Student: The target is a polyketide cyclase from Sphingomonadaceae.

Target sequence: MTDLPLHFEATTIIDGSAESVFAVADEPDLLTRHMSEPSLMMGGGSMQCKLDGLAGKAVGSVIRLTGKGFGFAIALDEIIEERAPPLRKVWATIGTPQLVVIRDYRMGFEIAEVVMGCQLRVWIDYALPRSGVRHGLGRLLAPTFARWCVENMLHEVQSQHEGSAH

Starting binder: SFSDFSKDEIKLFFKAAYKSLIGSGYPELAAEFAEKYEEVKDKPEKFDEVYDEMFEIMLEFLQ

A model of the two together, with the target as the first chain:
């Protein structure tokens, strides 16, 4: 049981094998690779990713994310909790993340082969800050952030998979 | 409930929301939130009501 009571998920169909889709989705800098410049979806912010020796591709690997989102500094560590190629990966924040609208989260994807390729499901479980101004901001803005995280990951996997397959 | 927010906390809330909306490319929505701040900056007891109004605005925006 987790204490991350809020949830968002979305799916898409990708024309490819589970192995090819997993290879794209498995890259730990997937979302940050094209966010070195300010973007509207990050509230004018940008993100960078630092990897440890396991490179985000083994259980226990730690990924450090730093940058700005929604006009605020962001700093957090994620740990890979599950990785089962070519079908599933799960990661979660650890320690005391520096986030504005969310306290912490667990995120992951699942791949199921279907007749027309693969169904990719991306999901996030999250919690709001417990009190104060950040709780008020979280109630108001966290669903937008959660949707952005999930839908951006779906889009980036689909876009980069199509680019590399062609 | 947000009835316990001080004037300083309310100001911080609106500054953060405004910057987020401007940075996200929604200046009209940011301006709307700035107008909401003017309603409560000297009347913190009204913040719960104004917050509920902003929440409805965001629900409509997300659909």
């Amino acid at each position: 049981m987790t204490d991350l009571p809020l949830h968002f998920e979305a799916t898409t169909i990708i024309d490819g094998s589970a192995e090819s889709v997993f290879a794209v989705a498995d890259e730990p800098d997937l979302l940050t690779r094209h966010m070195s410049e300010p973007s509207l979806m990050m509230g004018g912010g940008s993100m960078q990713c630092k990897l440890d020796g396991l490179a985000g591709k083994a259980v226990g690997s730690v990924i450090r994310l730093t940058g700005k989102g929604f006009g605020f500094a962001i700093a957090l560590d994620e740990i890979i909790e599950e990785r089962a190629p070519p079908l599933r990966k799960v990661w979660a924040t650890i320690g005391t993340p520096q986030l504005v609208v969310i306290r912490d989260y667990r995120m992951g994807f699942e791949i199921a082969e279907v007749v027309m390729g693969c169904q990719l499901r991306v999901w996030i479980d999250y919690a709001l800050p417990r009190s104060g101004v950040r709780h008020g901001l979280g109630r108001l803005l966290a669903p937008t952030f959660a949707r952005w995280c999930v839908e951006n990951m779906l889009h980036e996997v689909q876009s980069q998979h199509e680019g590399s397959a062609h | 409930s947000f009835s316990d927010f001080s004037k300083d906390e309310i100001k911080l809330f609106f500054k953060a929301a405004y910057k987020s909306l401007i940075g996200s490319g929604y200046p009209e929505l940011a301006a709307e939130f700035a107008e909401k701040y003017e309603e409560v900056k000297d009347k913190p007891e009204k913040f719960d009501e104004v917050y509920d109004e902003m929440f409805e605005i965001m629900l409509e925006f997300l659909q």

Tutor: All structures and binding effects here are computed rather than measured.

Student: In the binder's first helix, Phe13 rests against target Val133, Gly136, Leu137 and Leu140, while Ser24 grazes Phe70. Does Phe13→Lys/Ser24→Gly make the association less stable?

Tutor: Yes, far less stable in the prediction, with no reliable placement of the binder. Burying a charge among hydrophobic residues is probably costly, though glycine may also loosen the helix.

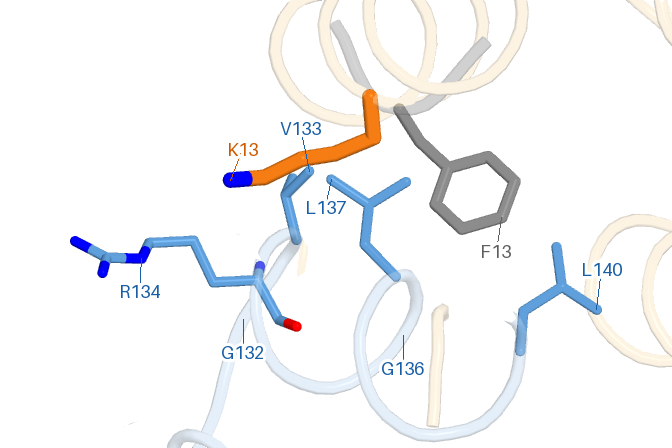
Phe13→Lys overlaid on the earlier pose near target Val133, Leu137 and Leu140, with the old side chain gray, the new orange and target residues blue. These views use one predicted model apiece and draw its polar contacts as dashes; some don't hold up in repeat predictions, and the text doesn't count them.

Student: On that helix, Glu9 contacts target Val133 and Leu12 brushes it. True or false: Glu9→Asn/Leu12→Phe binds less tightly than the running best, still the starting design.

Tutor: True, predicted binding is weaker. The pose is uncertain, so contacts cannot explain why.

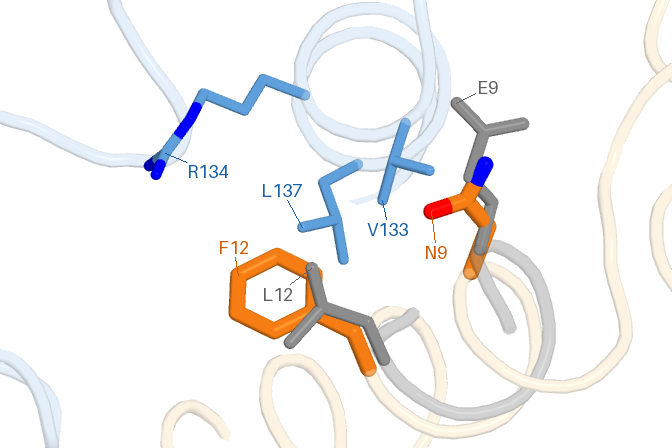
Glu9→Asn/Leu12→Phe beside target Val133, Arg134 and Leu137.

Student: Ala17 in helix 1 hardly reaches target Leu137, and Phe55 in helix 3 lies against target Leu140. Would you expect Ala17→Leu/Phe55→Glu to help engagement?

Tutor: Yes, it is predicted to help greatly, and becomes the running best. Leu17 meets target Leu140 and Leu141, and Glu55 forms a salt bridge with target Arg139. Binder Phe2 also gains Arg139, while binder Phe33 loses Leu140. Both hydrophobic filling and charge pairing may contribute.

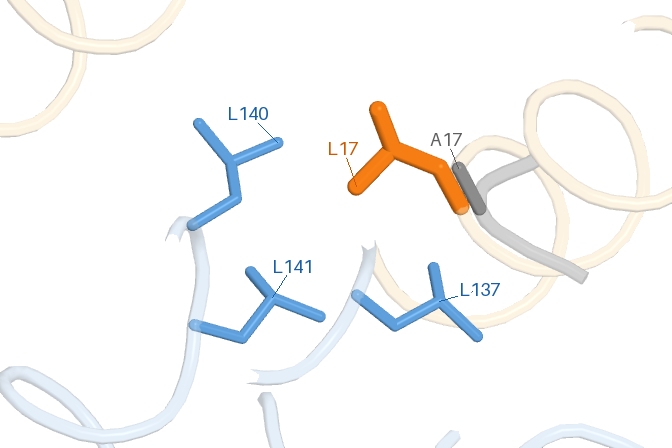
Ala17→Leu beside target Leu137, Leu140 and Leu141.

Student: In helix 3, Tyr51 contacts target Gly136 and Arg139 and hydrogen-bonds to the Gly136 and Leu140 backbone; Leu62 touches target Thr144. Is Tyr51→Leu/Leu62→Val a poorer binder?

Tutor: Yes, a far poorer one, as modelled. Val62 keeps Thr144, but Leu51 contacts only Leu140. Losing tyrosine's ring and hydroxyl is the likely cause.

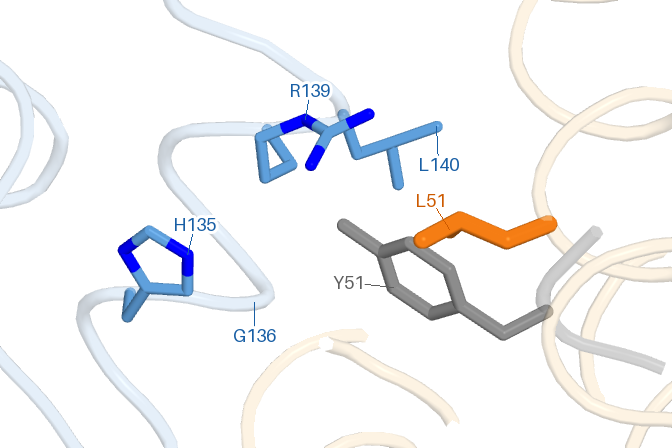
Tyr51→Leu beside target Gly136, Arg139 and Leu140.

Student: Phe13 sits on target Gly136 and Leu137, and Leu17 on target Leu140 and Leu141. Is the interaction likely to be reinforced by Phe13→Glu/Leu17→Arg?

Tutor: No, it is predicted to be severely undermined, and no dependable pose emerges. This greasy surface presumably offers charged groups little in exchange for shedding water.

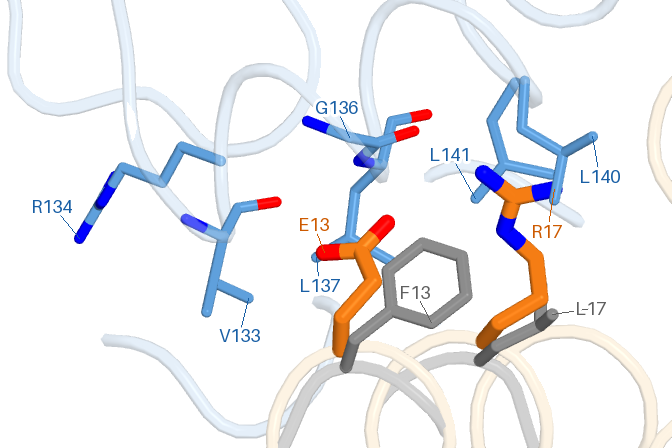
Phe13→Glu/Leu17→Arg overlaid on the earlier pose near target Leu137, Leu140 and Leu141.

Student: Ser20 in helix 1 touches target Phe70 and hydrogen-bonds to the target's Leu40 backbone. Does Ser20→Phe destabilize the association?

Tutor: No, the computed association becomes more stable, and Phe20 is carried forward. Its ring nestles against target Phe70, Val101 and Leu141, apparently burying enough nonpolar surface to outweigh the lost hydrogen bond.

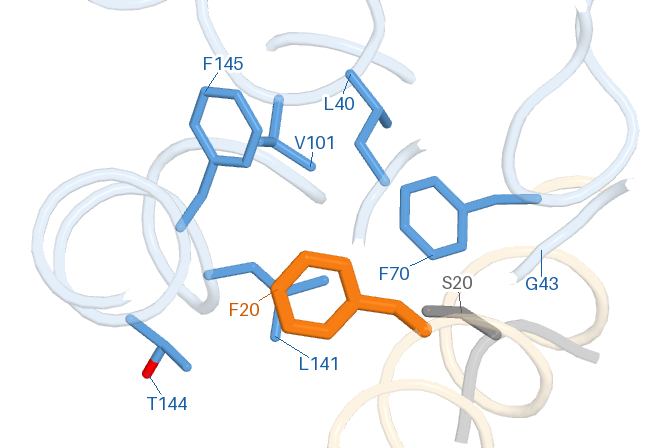
Ser20→Phe among target Leu40, Phe70, Val101 and Leu141.

Student: Nearby, Ala16 contacts target Phe72 and Leu137, and Ser24 skims target Pro38. True or false: Ala16→Ile/Ser24→Trp binds less tightly.

Tutor: False; predicted binding is roughly equal, so the running best stands. Ile16 keeps the same partners, and Trp24 reaches target Met41, Leu141, Thr144 and Phe145. Why these extra contacts bring no gain is unclear.

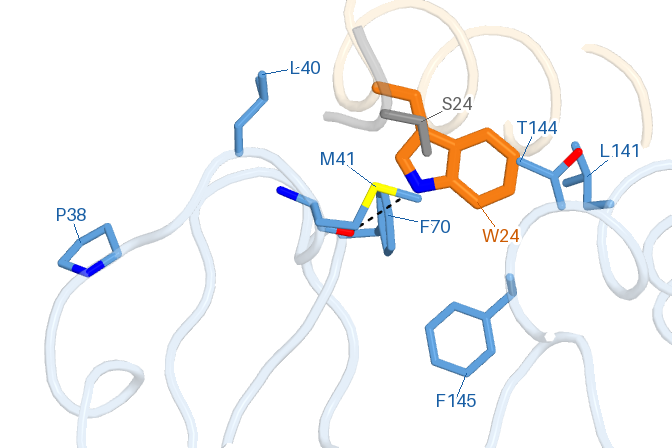
Ser24→Trp near target Met41, Leu141, Thr144 and Phe145.

Student: Phe13 covers target Val133, Gly136 and Leu137, and Leu17 still meets Leu140 and Leu141. Should Phe13→Tyr/Leu17→Met help engagement?

Tutor: No, it is expected to hinder it badly. Both retain their partners; Tyr13 adds a hydrogen bond to the Gly136 backbone, Met17 adds Leu137, and Phe20 trades target Val101 for Met41. The contacts hardly explain the drop, though burying a hydroxyl or ordering flexible methionine could be costly.

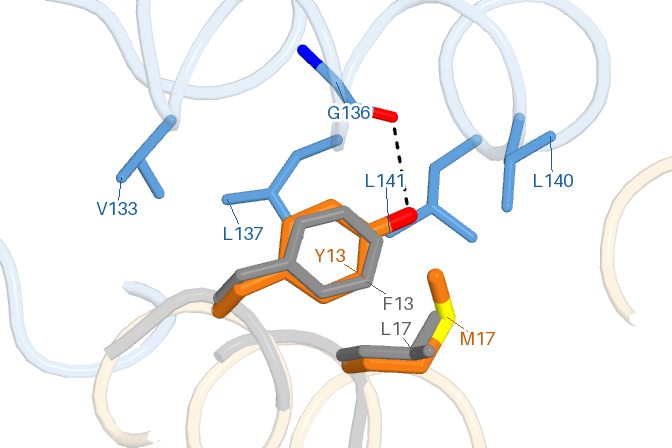
Phe13→Tyr/Leu17→Met beside target Gly136, Leu137 and Leu140.

Student: Gly25, in a binder loop, has no lasting target contact, while Tyr51 engages target Gly136 and Arg139. Is Gly25→Tyr/Tyr51→Asp a poorer binder?

Tutor: Yes, much poorer by prediction. The binder shifts, with Asp51 touching target Gly132 and hydrogen-bonding to the Val133 backbone, while Tyr25 finds no steady partner. Aspartate probably cannot replace tyrosine's anchoring, and the loop may also miss glycine's flexibility.

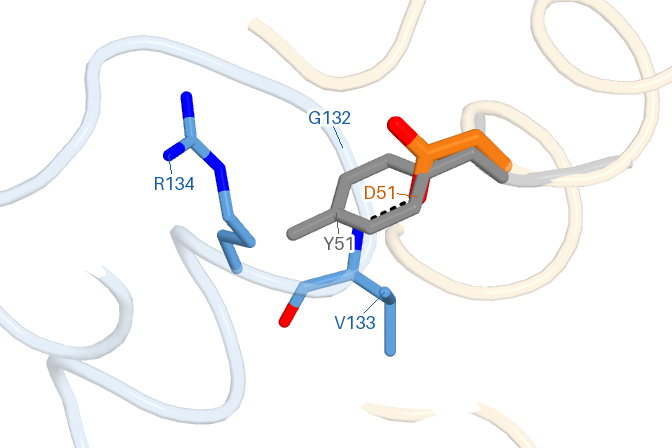
Tyr51→Asp near target Gly132 and Val133, with the old binder overlaid on the new pose.

Student: Leu62, near the binder's end, only brushes target Pro143, Thr144 and Arg147. Is Leu62→Gln likely to reinforce the interaction?

Tutor: No, the prediction leaves it about as is. Gln62 contacts Pro143 and hydrogen-bonds to target Thr144 and the Leu140 backbone, perhaps merely replacing bonds to water. Leu62 stays.

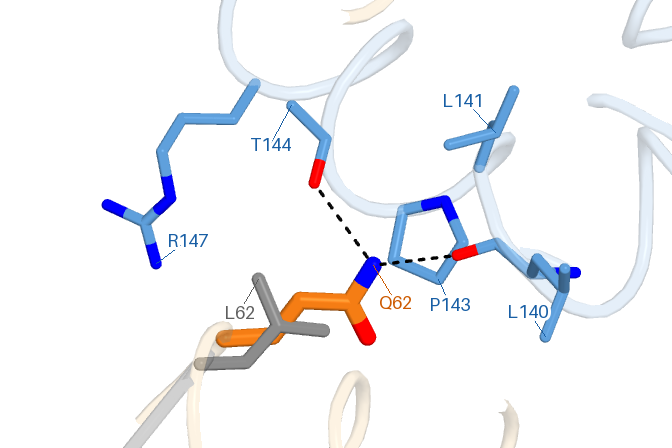
Leu62→Gln beside target Leu140, Pro143 and Thr144.

Student: Phe2, in the binder's opening loop, lies against target His135, Gly136 and Arg139; Leu21 in helix 1 grazes target Leu141. Does Phe2→Asn/Leu21→Tyr make the association less stable?

Tutor: Yes, modelled stability falls sharply. Tyr21 contacts Leu141 and hydrogen-bonds to target Thr144 and the Leu140 backbone, but Asn2 makes no lasting contact. Losing the Phe2 ring plausibly hurts, though Tyr21 may share the blame.

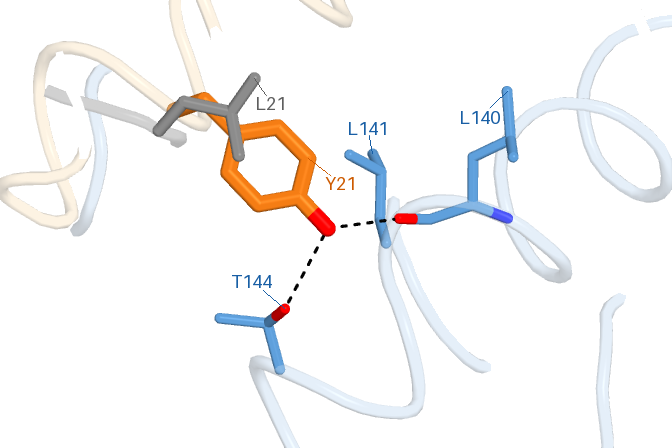
Leu21→Tyr beside target Leu140, Leu141 and Thr144.

Student: Phe20 sits among target Phe70, Val101 and Leu141, and Tyr51 against target Gly136 and Arg139. True or false: Phe20→Asp/Tyr51→Glu binds less tightly.

Tutor: True, predicted binding is far weaker, in a different pose. Asp20 touches Leu141 and bonds to the target's Leu40 backbone, while Glu51 scarcely reaches target Val133. Carboxylates seem poor replacements for two packed rings.

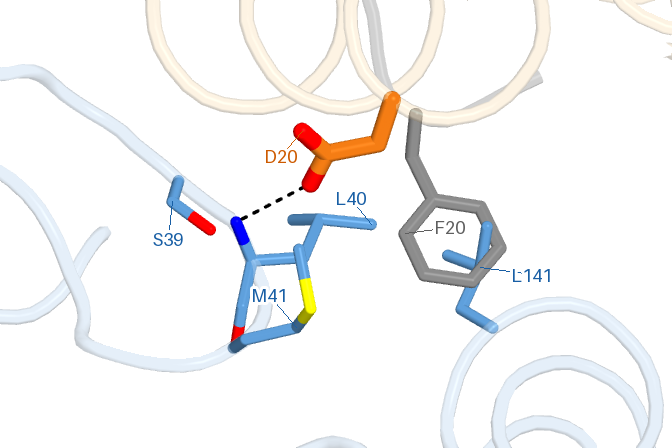
Phe20→Asp near target Leu40 and Leu141, with the old binder overlaid on the new pose.

Student: Ser24 still skims target Pro38, and Phe61 in helix 3 has no consistent target partner. Would you expect Ser24→Met/Phe61→Leu to help?

Tutor: Yes, computed engagement improves, making this the running best. Met24 lies against target Thr144, Phe145 and Trp148, Leu61 grazes target Arg147, and Leu62 gains target Pro143. Methionine may mould to those aromatics better than rigid tryptophan, but neither substitution appears alone.

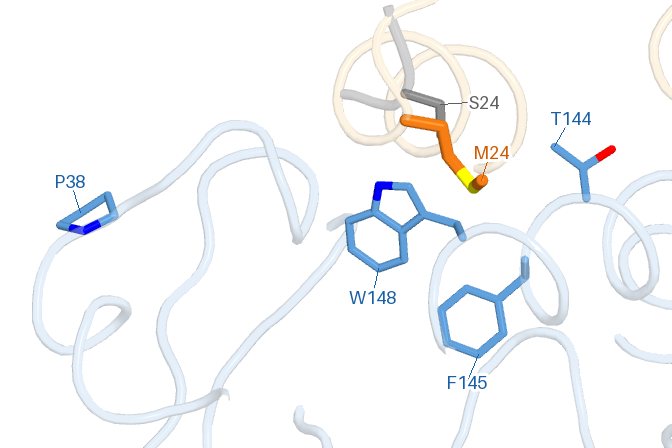
Ser24→Met near target Thr144, Phe145 and Trp148.

Student: Tyr51 contacts target Gly136, Arg139 and Leu140, and its helix neighbor Met54 also touches Leu140. Is Tyr51→Thr/Met54→Leu a poorer binder?

Tutor: Yes, it is predicted to be poorer. Leu54 keeps Leu140, but Thr51 only just reaches it, and Phe2 loses target His135. Threonine is probably too short to reproduce tyrosine's hydrogen bonds to the target backbone.

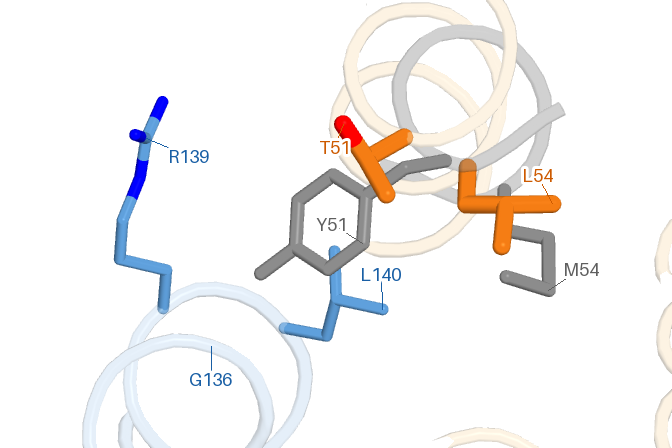
Tyr51→Thr/Met54→Leu beside target Gly136, Arg139 and Leu140.

Student: Leu61 brushes target Arg147, to which Leu62 hydrogen-bonds through its backbone while touching target Pro143 and Thr144. Is Leu61→Gln/Leu62→Tyr likely to reinforce the interaction?

Tutor: No, modelled binding is about unchanged, and neither is kept. Gln61 loses contact, Tyr62 makes a backbone hydrogen bond to Thr144, and binder Met58 and Gln63 pick up Thr144 and Pro143, respectively, possibly compensating.

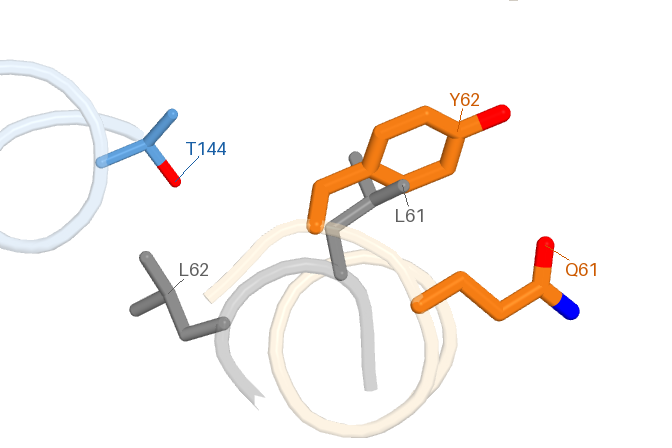
Leu61→Gln/Leu62→Tyr near target Thr144, with the old binder overlaid on the new pose.

Student: Phe20 now meets target Phe70, Val101, Leu141 and Phe145, and binder Leu21 lightly touches Leu141. Does Phe20→Glu/Leu21→Tyr destabilize the association?

Tutor: Yes, greatly, in the prediction. Glu20 keeps only Phe70 and Leu141, while Tyr21 contacts target Leu141 and Thr144 and bonds to the Leu140 backbone. Binder Phe2 and Phe5 lose some contacts too. Charge in a hydrophobic pocket is the likely problem, though Tyr21 may contribute.

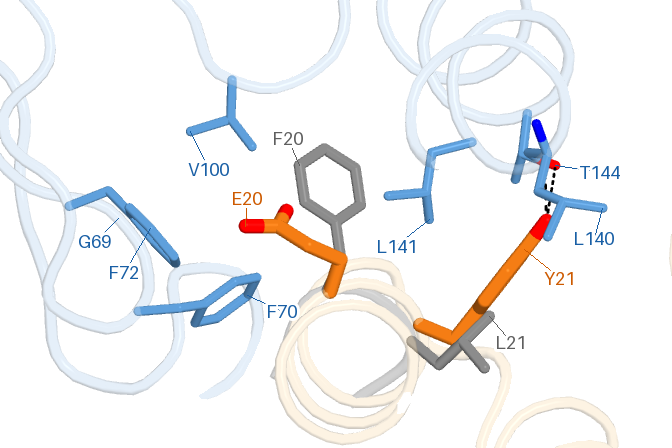
Phe20→Glu/Leu21→Tyr near target Phe70, Leu141 and Thr144.

Student: Which variant ranks highest overall?

Tutor: The one carrying Ala17→Leu/Ser20→Phe/Ser24→Met/Phe55→Glu/Phe61→Leu, which has a confidently modelled interface and is predicted to bind far better than the start.

Its sequence: SFSDFSKDEIKLFFKALYKFLIGMGYPELAAEFAEKYEEVKDKPEKFDEVYDEMEEIMLELLQ

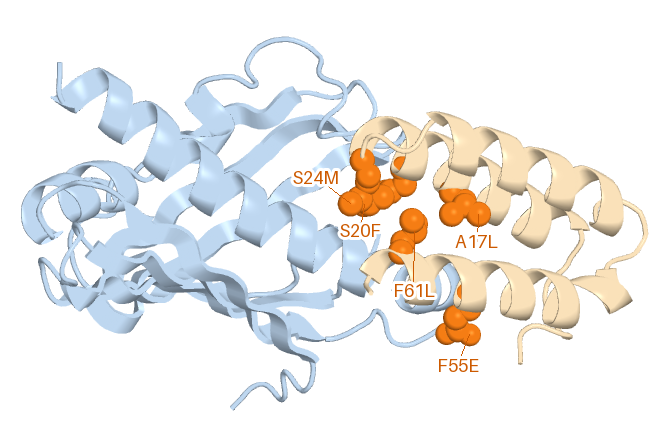
The final complex, with the target pale blue, the binder pale orange and side chains differing from the start as orange spheres.

Student: What does this target want from a binder?

Tutor: The predictions favor a hydrophobic face on helix 1: Phe13 against target Val133 and Leu137, Leu17 against Leu140 and Leu141, Phe20 against Phe70 and Val101, and Met24 against Phe145 and Trp148. Of these, only Phe20's benefit is isolated.

They also favor binder Phe2 over target His135 and Gly136, Tyr51 hydrogen-bonding to the target backbone, Glu55 pairing with target Arg139, and nonpolar Met54 and Met58 covering target Leu140. Binder positions 61 and 62 appear tolerant. They disfavor charges at 13, 17 and 20, and every variant tried that replaces Tyr51. Extra contacts or hydrogen bonds alone do not assure better predicted binding.